Engineer: What surface of the target does this minibinder cover?

Analyst: The target is a HIT-like protein from an unclassified Parcubacteria group organism. The 78-residue binder covers a hydrophobic patch on a helix and neighbouring loops that mix nonpolar, polar and charged side chains. All structures and outcomes here are predictions, not measurements.

Engineer: The target sequence is: MLNSNCIFCKIIKGEIAAQKYYEDDNFLAIFDKAPISNGHLVLFSKNHYNDIQEMPELEWQKLLSLARQLAEKQMAEIKTDGYNLLINQGEAAQSGIPHRPHIHIIPRRFGDGLKIDPR

The starting binder, our first baseline, is: SVNREDVRKALGSPDKLYIFLMVVEGADEEQVRKAAKKRGISEEKIEKIIEVMKEFYKNWASPESQKYLKKLVEILKN

Backbone model:
């Protein structure tokens, strides 16, 4: 399901170019436009959902599994010391609007001084 | 690239950071106006935010998009 007003749907349709890290028939990972760390990815379904509760359970499970796989792959590629997987749900967690479900994949290194602060 | 932690520190306000993140995550004009008004941002500043947001989305694929994110930070800092 696609939304003509959604910038990520436009990227999926090829109407707007983006730097893609991973793509298959169902999922897309792109680089965040204001990264927390070098290599920060956002991973989401190619189906447009407005809330995490709209996503079918099986698709959600595949998204989570893929997030881990991509995080491990990236860690090996750019030789980081770890990663955070972050899902922001709701305004209190600094979830942006639109509420398209997505997973942040954030590379981490010893001494990077980063703090994951939703507020 | 504009770094999120640098922005968080520069803005010093959860309300301002929220508006910044809405733009980064692809919010539309109506969503941004509503959220900014709720957070007490002036109408004059809201119009500047929307203007920059439109340029950011228009230039999404270009390195120039980062220029507009920097402009957004400056508007929000004020």
């Amino acid at each position: 399901m696609l939304n003509s007003n959604c910038i990520f749907c436009k990227i999926i349709k090829g109407e707007i170019a983006a730097q893609k890290y991973y793509e298959d028939d169902n999922f897309l990972a792109i680089f965040d436009k204001a990264p927390i760390s070098n290599g920060h990815l956002v991973l989401f379904s190619k189906n447009h959902y407005n809330d995490i509760q709209e996503m079918p359970e099986l698709e959600w499970q595949k998204l989570l599994s893929l997030a881990r796989q991509l995080a491990e792959k990236q860690m090996a590629e750019i030789k980081t010391d770890g990663y955070n997987l972050l899902i922001n749900q709701g305004e209190a967690a600094q979830s942006g609007i639109p509420h398209r479900p997505h997973i942040h994949i954030i590379p981490r290194r010893f001494g990077d001084g980063l703090k994951i602060d939703p507020r | 690239s504009v770094n999120r932690e640098d922005v968080r520190k520069a803005l010093g306000s959860p309300d301002k950071l929220y508006i910044f993140l809405m733009v980064v995550e692809g919010a539309d004009e109506e969503q941004v106006r509503k959220a900014a008004k709720k957070r007490g941002i002036s109408e004059e500043k809201i119009e500047k935010i929307i203007e920059v947001m439109k340029e950011f989305y228009k230039n999404w694929a270009s390195p120039e998009s980062q220029k507009y994110l920097k402009k957004l930070v400056e508007i929000l800092k004020n």

Which way does affinity move with the binder edits Leu17Phe and Gly26Arg?

Analyst: Downward, in the prediction. Leu17 only grazes target Gln94, whereas Phe17 rests on target Arg119. Arg26 lies against target Ile7 and Phe8, while binder Trp60 loses Phe8 and binder Ser65 and Leu69 lose target Lys33. A long, charged side chain may disturb this hydrophobic patch, though neither edit is isolated.

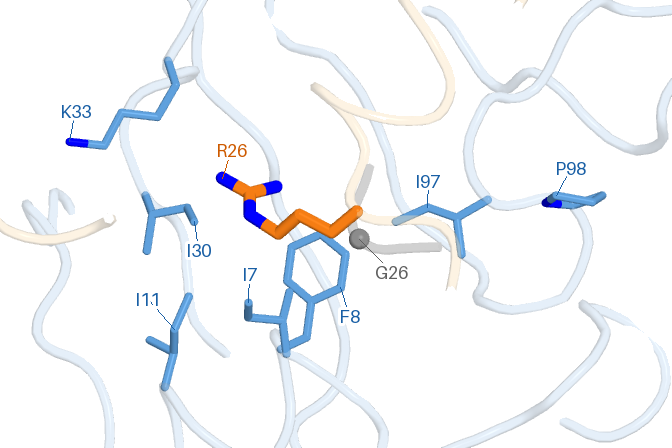
Gly26Arg near target Ile7 and Phe8, with the old side chain gray, the new one orange and target residues blue. In every panel, a dashed line is a polar contact in that particular model; the description keeps to bonds found in a majority of the models.

Engineer: Do Arg4Gln and Met22Leu leave the target bound more firmly than the baseline does?

Analyst: No, less firmly, as modelled. Gln4 keeps the hydrogen bonds to the backbone of target Ala34 and Pro35 but, being neutral, loses the salt bridge with target Asp32. Binder residue 22 trades target Ile97 for Pro98. The lost charge pair is a plausible cause.

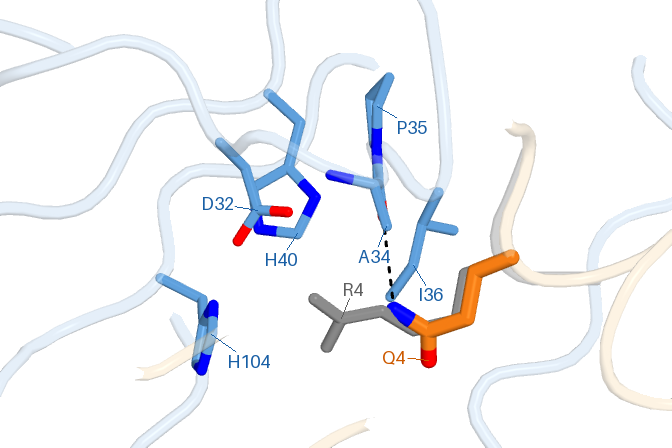
Arg4Gln beside target Asp32, Ala34, Pro35 and Ile36.

Engineer: Comment on whether Asn3Tyr with Leu17Tyr favours or disfavours binding.

Analyst: The pair favours predicted binding, and this design becomes the baseline. Asn3 hydrogen-bonds to the backbone of target Pro35; Tyr3 instead lies against Pro35 and Ser37. Tyr17 settles onto target Gln94, which leucine hardly reaches. Both rings probably offer these loops a broader face.

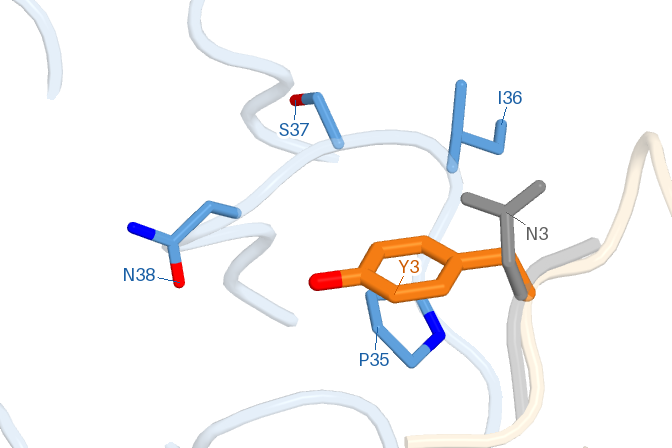
Asn3Tyr beside target Pro35 and Ser37.

Engineer: What's the verdict on Val2Met with Trp60Asn?

Analyst: Unfavourable, with weaker binding expected. Binder residue 2 stays marginal either way. Trp60, in a binder loop, nestles among target Ile7, Phe8, Ile11, Ile16, Ala18 and Lys33. Of that packing, Asn60 keeps only Ile16, and its new hydrogen bond to the backbone of target Ala17 seems poor compensation for the lost hydrophobic burial.

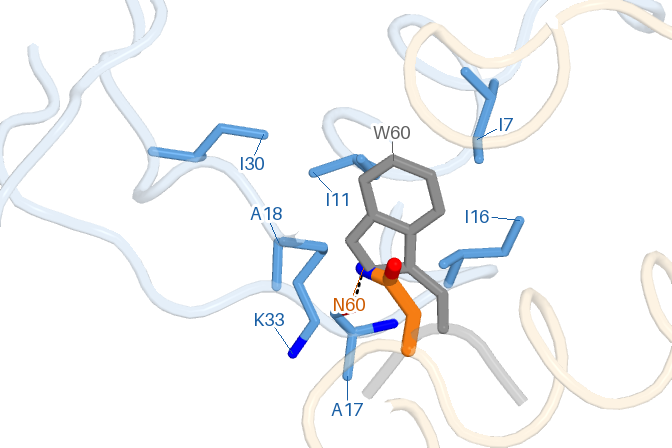
Trp60Asn among target Ile7, Ile11, Ile16, Ala17 and Lys33.

Engineer: Where does affinity go with Glu25Gln and Ala61Val?

Analyst: Downward, as computed. Glu25, on the binder's second helix, hydrogen-bonds to target His102, whereas Gln25 bonds through its backbone to target His99. Val61 keeps alanine's contact with target Ala17 and adds Ala18. Either the changed hydrogen bonding or the branched side chain in a loop could be responsible.

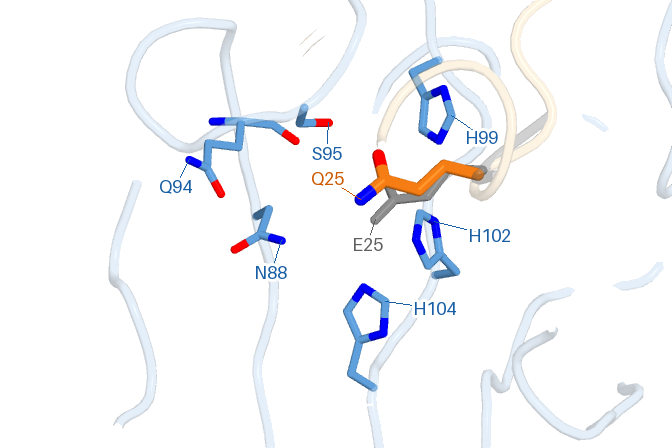
Glu25Gln near target His99, His102 and His104.

Engineer: Is the target held more firmly with Tyr3Ser and Gly26Val?

Analyst: No, far less firmly by prediction. No reliable bound arrangement emerges, so there are no new contacts to read. Serine removes the ring that covers target Pro35 and Ser37, and valine may strain the binder loop beside target Ile7 and Phe8, but either explanation is inference.

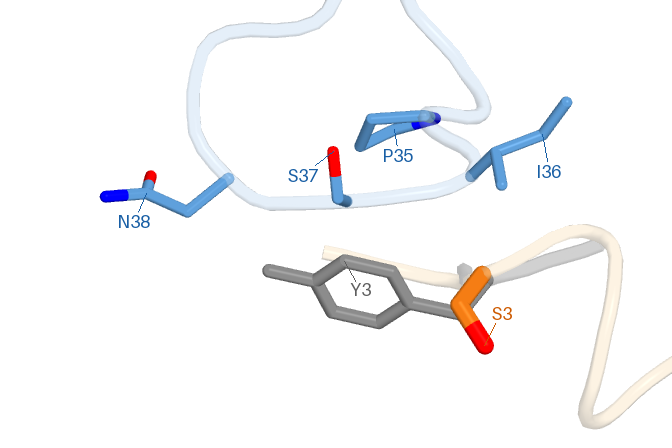
Tyr3Ser with target Pro35, Ile36, Ser37 and Asn38.

Engineer: Does Glu5Tyr with Arg39Lys favour or disfavour binding?

Analyst: It favours modelled binding, and both edits enter the baseline. Glu5, on the first helix, has no lasting contact, while Tyr5 packs against target Ile36 and Ile116 and hydrogen-bonds to the backbone of Asp117. Binder Arg8 also gains a salt bridge and a hydrogen bond with that aspartate. These gains seem to outweigh the loss of binder residue 39's salt bridge with target Glu91 and binder Tyr18's hydrogen bond to target Ser95.

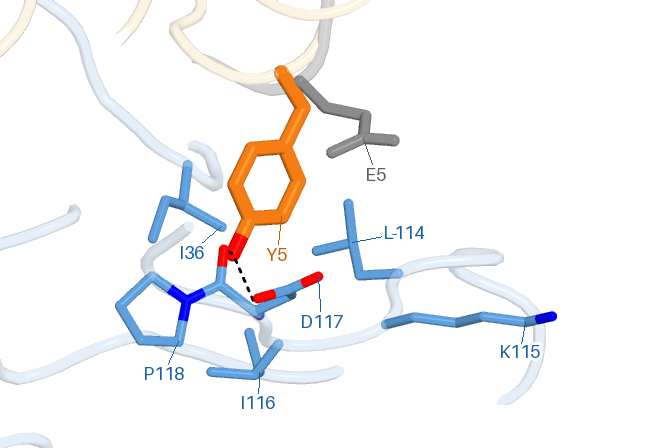
Glu5Tyr near target Ile36, Ile116 and Asp117.

Engineer: What's the verdict on Tyr18Ser with Glu25Gln?

Analyst: Unfavourable: predicted binding weakens. Tyr18 only brushes the target loop around Gln94 in this baseline, and Ser18 is also peripheral. Gln25 again loses the hydrogen bond to target His102, now leaning on target Ile97. The repeat casts suspicion on Glu25Gln, though it has a companion edit each time.

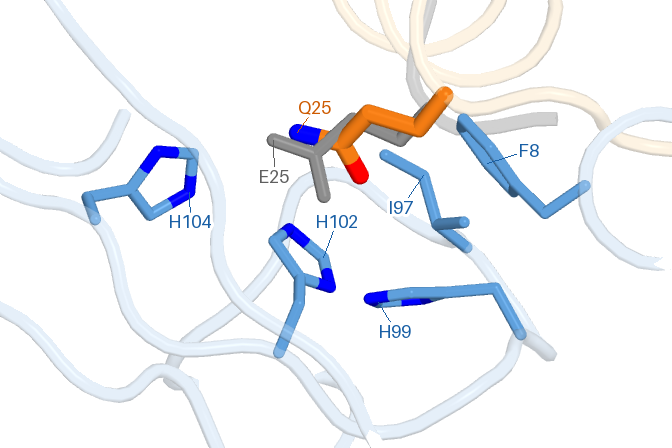
Glu25Gln near target Ile97, His99 and His102.

Engineer: In which direction do Lys38Arg and Ala61Met move affinity?

Analyst: Downward, according to the prediction. Lys38 has no stable partner here, and Arg38 scarcely reaches target Glu91. Met61 extends beyond target Ala17 to Ala18 and Gln19. Binder Arg4 loses its packing against target Ala34, but contacts mostly grow, so they don't explain the result.

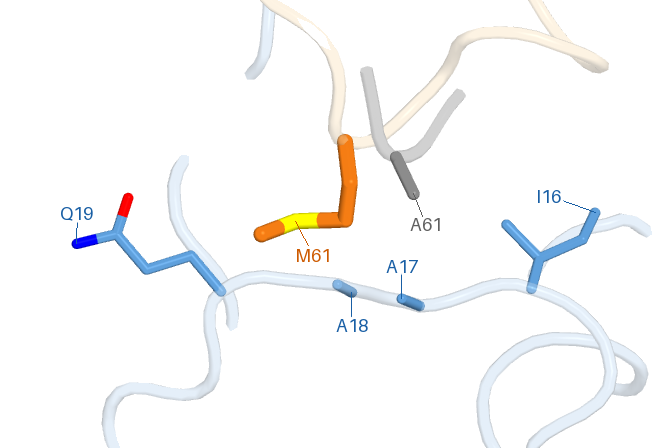
Ala61Met beside target Ala17, Ala18 and Gln19.

Engineer: Do Arg8Lys, Leu21Asn and Gln31Glu give a firmer hold than the baseline?

Analyst: Yes, a firmer one is predicted, and all three carry forward. Lys8 keeps arginine's bonds with target Asp117, and also packs against target Arg119 and hydrogen-bonds to its backbone. Asn21 replaces leucine's packing against target Gln94 with a hydrogen bond, a natural pairing of amides. Residue 31 stays at the fringe. Binder Pro14 gains a backbone hydrogen bond to that same glutamine.

There are apparent costs: binder Asp15 approaches the like-charged target Glu91, and binder Glu25 loses target His102, so that bond is evidently dispensable. No single edit can take the credit.

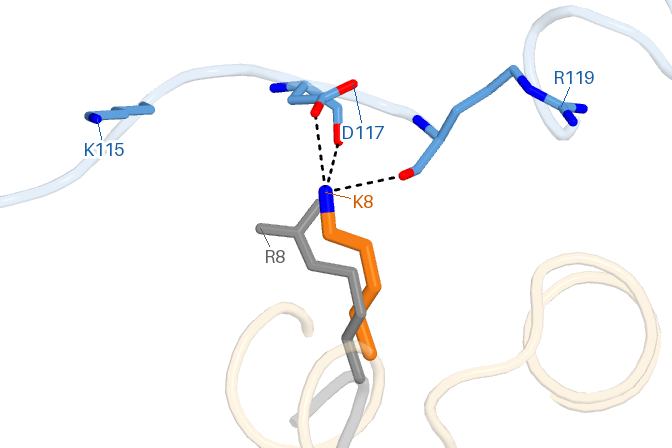
Arg8Lys beside target Asp117 and Arg119.

Engineer: Comment on whether Tyr3Asn with Lys8Ala favours binding.

Analyst: It strongly disfavours computed binding. Asn3 only skims target Pro35 and Ile36, giving up the ring's packing. Ala8 touches target Pro118 but loses the bonds to Asp117 and Arg119, and binder Tyr5 slips from target Ile116 and Asp117 to Leu114 and Pro118. The binder's N-terminal region appears to loosen on both target loops at once.

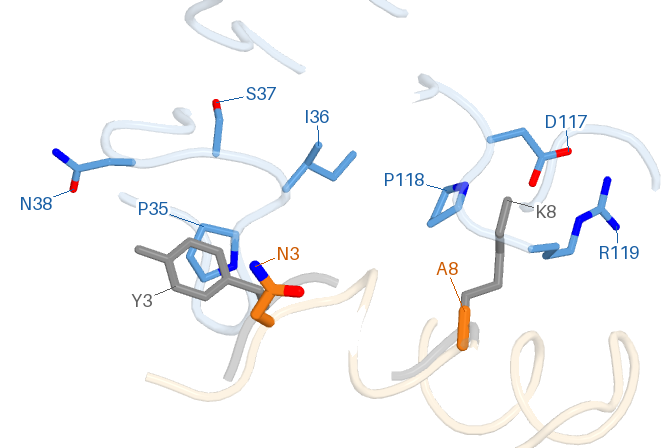
Lys8Ala and Tyr3Asn with target Pro35, Ser37, Asp117, Pro118 and Arg119.

Engineer: What's the verdict on Tyr3Trp with Tyr5Ile?

Analyst: Very unfavourable, with much weaker binding predicted. Trp3 spreads further than tyrosine, from target Pro35 through Asn38. Ile5, however, loses target Ile36, Ile116 and Asp117 and merely brushes Leu114. Position 5 may need tyrosine's reach and hydroxyl as well as hydrophobicity, though the larger ring at position 3 could also hurt.

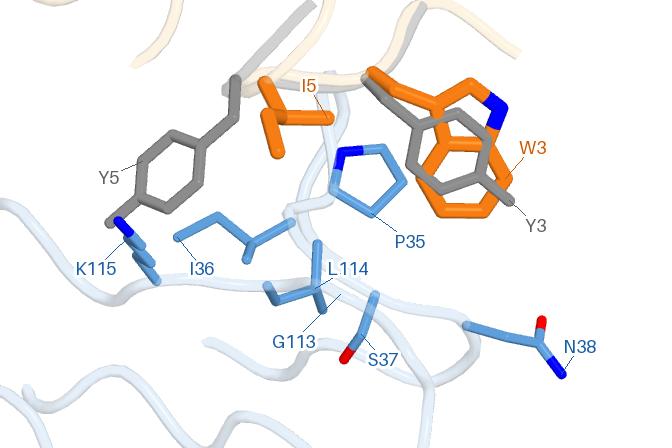
Tyr3Trp and Tyr5Ile with target Pro35, Ile36, Asn38 and Leu114.

Engineer: Which way does affinity move with Gly26Leu and Tyr57Lys?

Analyst: Sharply downward, as modelled. Leu26 presses on target Ile7 and Phe8, which glycine hardly meets. Lys57 still contacts Ile7, but puts a charge where an aromatic ring suits the nonpolar surface. Binder Pro14 and Tyr18 lose their backbone hydrogen bonds to target Gln94, suggesting that a disturbance here spreads along the second helix.

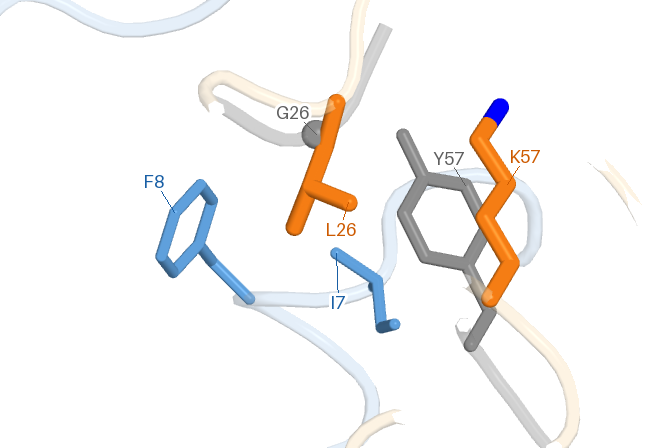
Gly26Leu and Tyr57Lys beside target Ile7 and Phe8.

Engineer: Is the target bound more firmly with Tyr17His, Asn21Leu and Val24Asp?

Analyst: No, far less firmly in the prediction. His17 largely withdraws from target Gln94, and Leu21 touches it without asparagine's hydrogen bond. Asp24 exchanges valine's packing against target Ala34 for a salt bridge and a backbone hydrogen bond with target Lys33. The binder shifts, its Tyr3 and Arg4 losing contacts with target Pro35. The new charge pair may come at the expense of the overall fit.

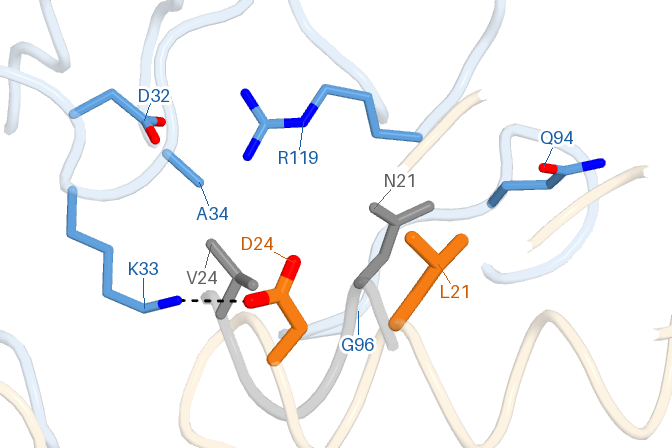
Val24Asp and Asn21Leu near target Lys33, Ala34 and Gln94.

Engineer: Does Lys8Gln with Glu31Val favour or disfavour binding?

Analyst: It disfavours predicted binding. Gln8 keeps the hydrogen bond to the backbone of target Asp117 but loses the salt bridge and the Arg119 contacts. Binder Tyr5 again leaves target Ile116 and Asp117. Val31 packs against target Ile97 and Pro98, where glutamate contributes little, apparently without making up the difference.

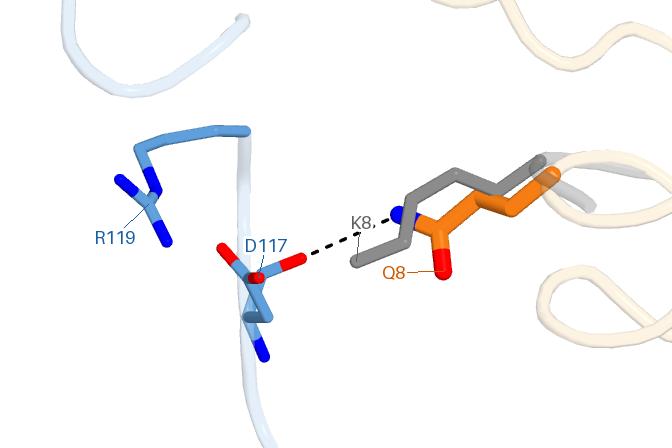
Lys8Gln beside target Asp117 and Arg119.

Engineer: What's the verdict on Arg4Glu with Glu31Met?

Analyst: Very unfavourable: expected binding is much weaker, and the binder cannot be placed with any certainty. In the baseline, Glu31 is peripheral while Arg4 pairs with target Asp32, so repulsion from the reversed charge is the likelier cause.

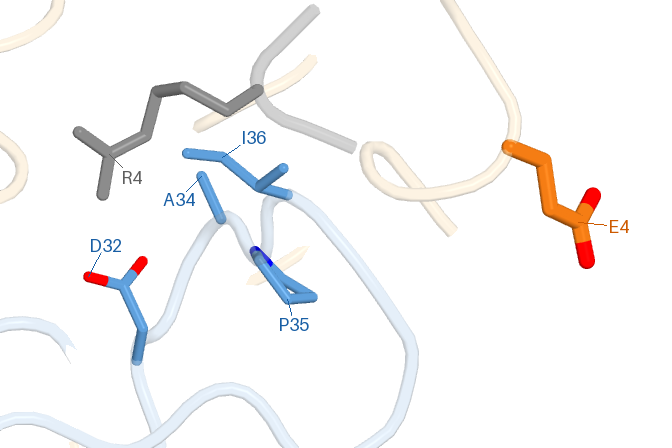
Arg4Glu laid onto the earlier design's pose, near target Asp32, Ala34, Pro35 and Ile36.

Engineer: Which design is best overall?

Analyst: The one carrying Asn3Tyr, Glu5Tyr, Arg8Lys, Leu17Tyr, Leu21Asn, Gln31Glu and Arg39Lys. It is predicted to bind far better than the start, with a confidently modelled interface in which binder Lys39 does form a salt bridge with target Glu91.

Its sequence is: SVYRYDVKKALGSPDKYYIFNMVVEGADEEEVRKAAKKKGISEEKIEKIIEVMKEFYKNWASPESQKYLKKLVEILKN

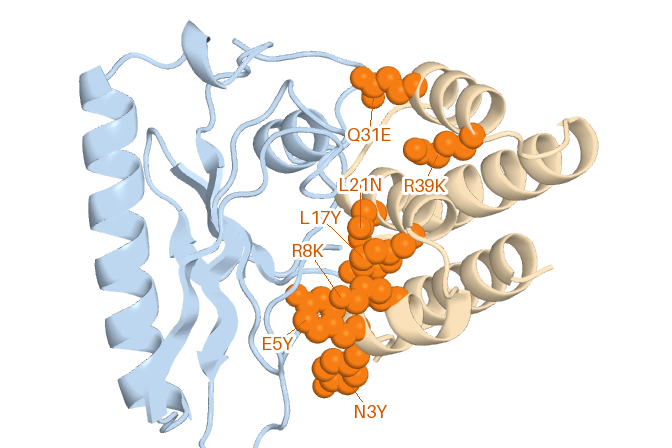
The whole final complex, with the target pale blue, the binder pale orange and side chains that differ from the start as orange spheres.

Engineer: What does this target want from a binder?

Analyst: Because the edits come in groups, each preference is an inference. The predictions favour tyrosine at binder position 3, over target Pro35 and Ser37, and at position 5, spanning target Ile36 and Ile116. They favour positive charges alongside: binder Arg4 for target Asp32 and binder Lys8 for target Asp117.

On the binder's second helix, aromatic Tyr17 and Tyr18 and hydrogen-bonding Asn21 suit target Gln94, while nonpolar Phe20 and Val24 cover target Ala34. The hydrophobic patch around target Ile7 suits large aromatics, binder Trp60 and Tyr57, and binder Phe56, Ser65, Gln66 and Leu69 surround target Lys33.

The predictions argue against enlarging binder Gly26 or Ala61, replacing Glu25 with glutamine, removing the positive charges at 4 and 8, or putting charges at 24 and 57. Extra local contact often accompanies weaker predicted binding, so check what an edit costs elsewhere in the interface.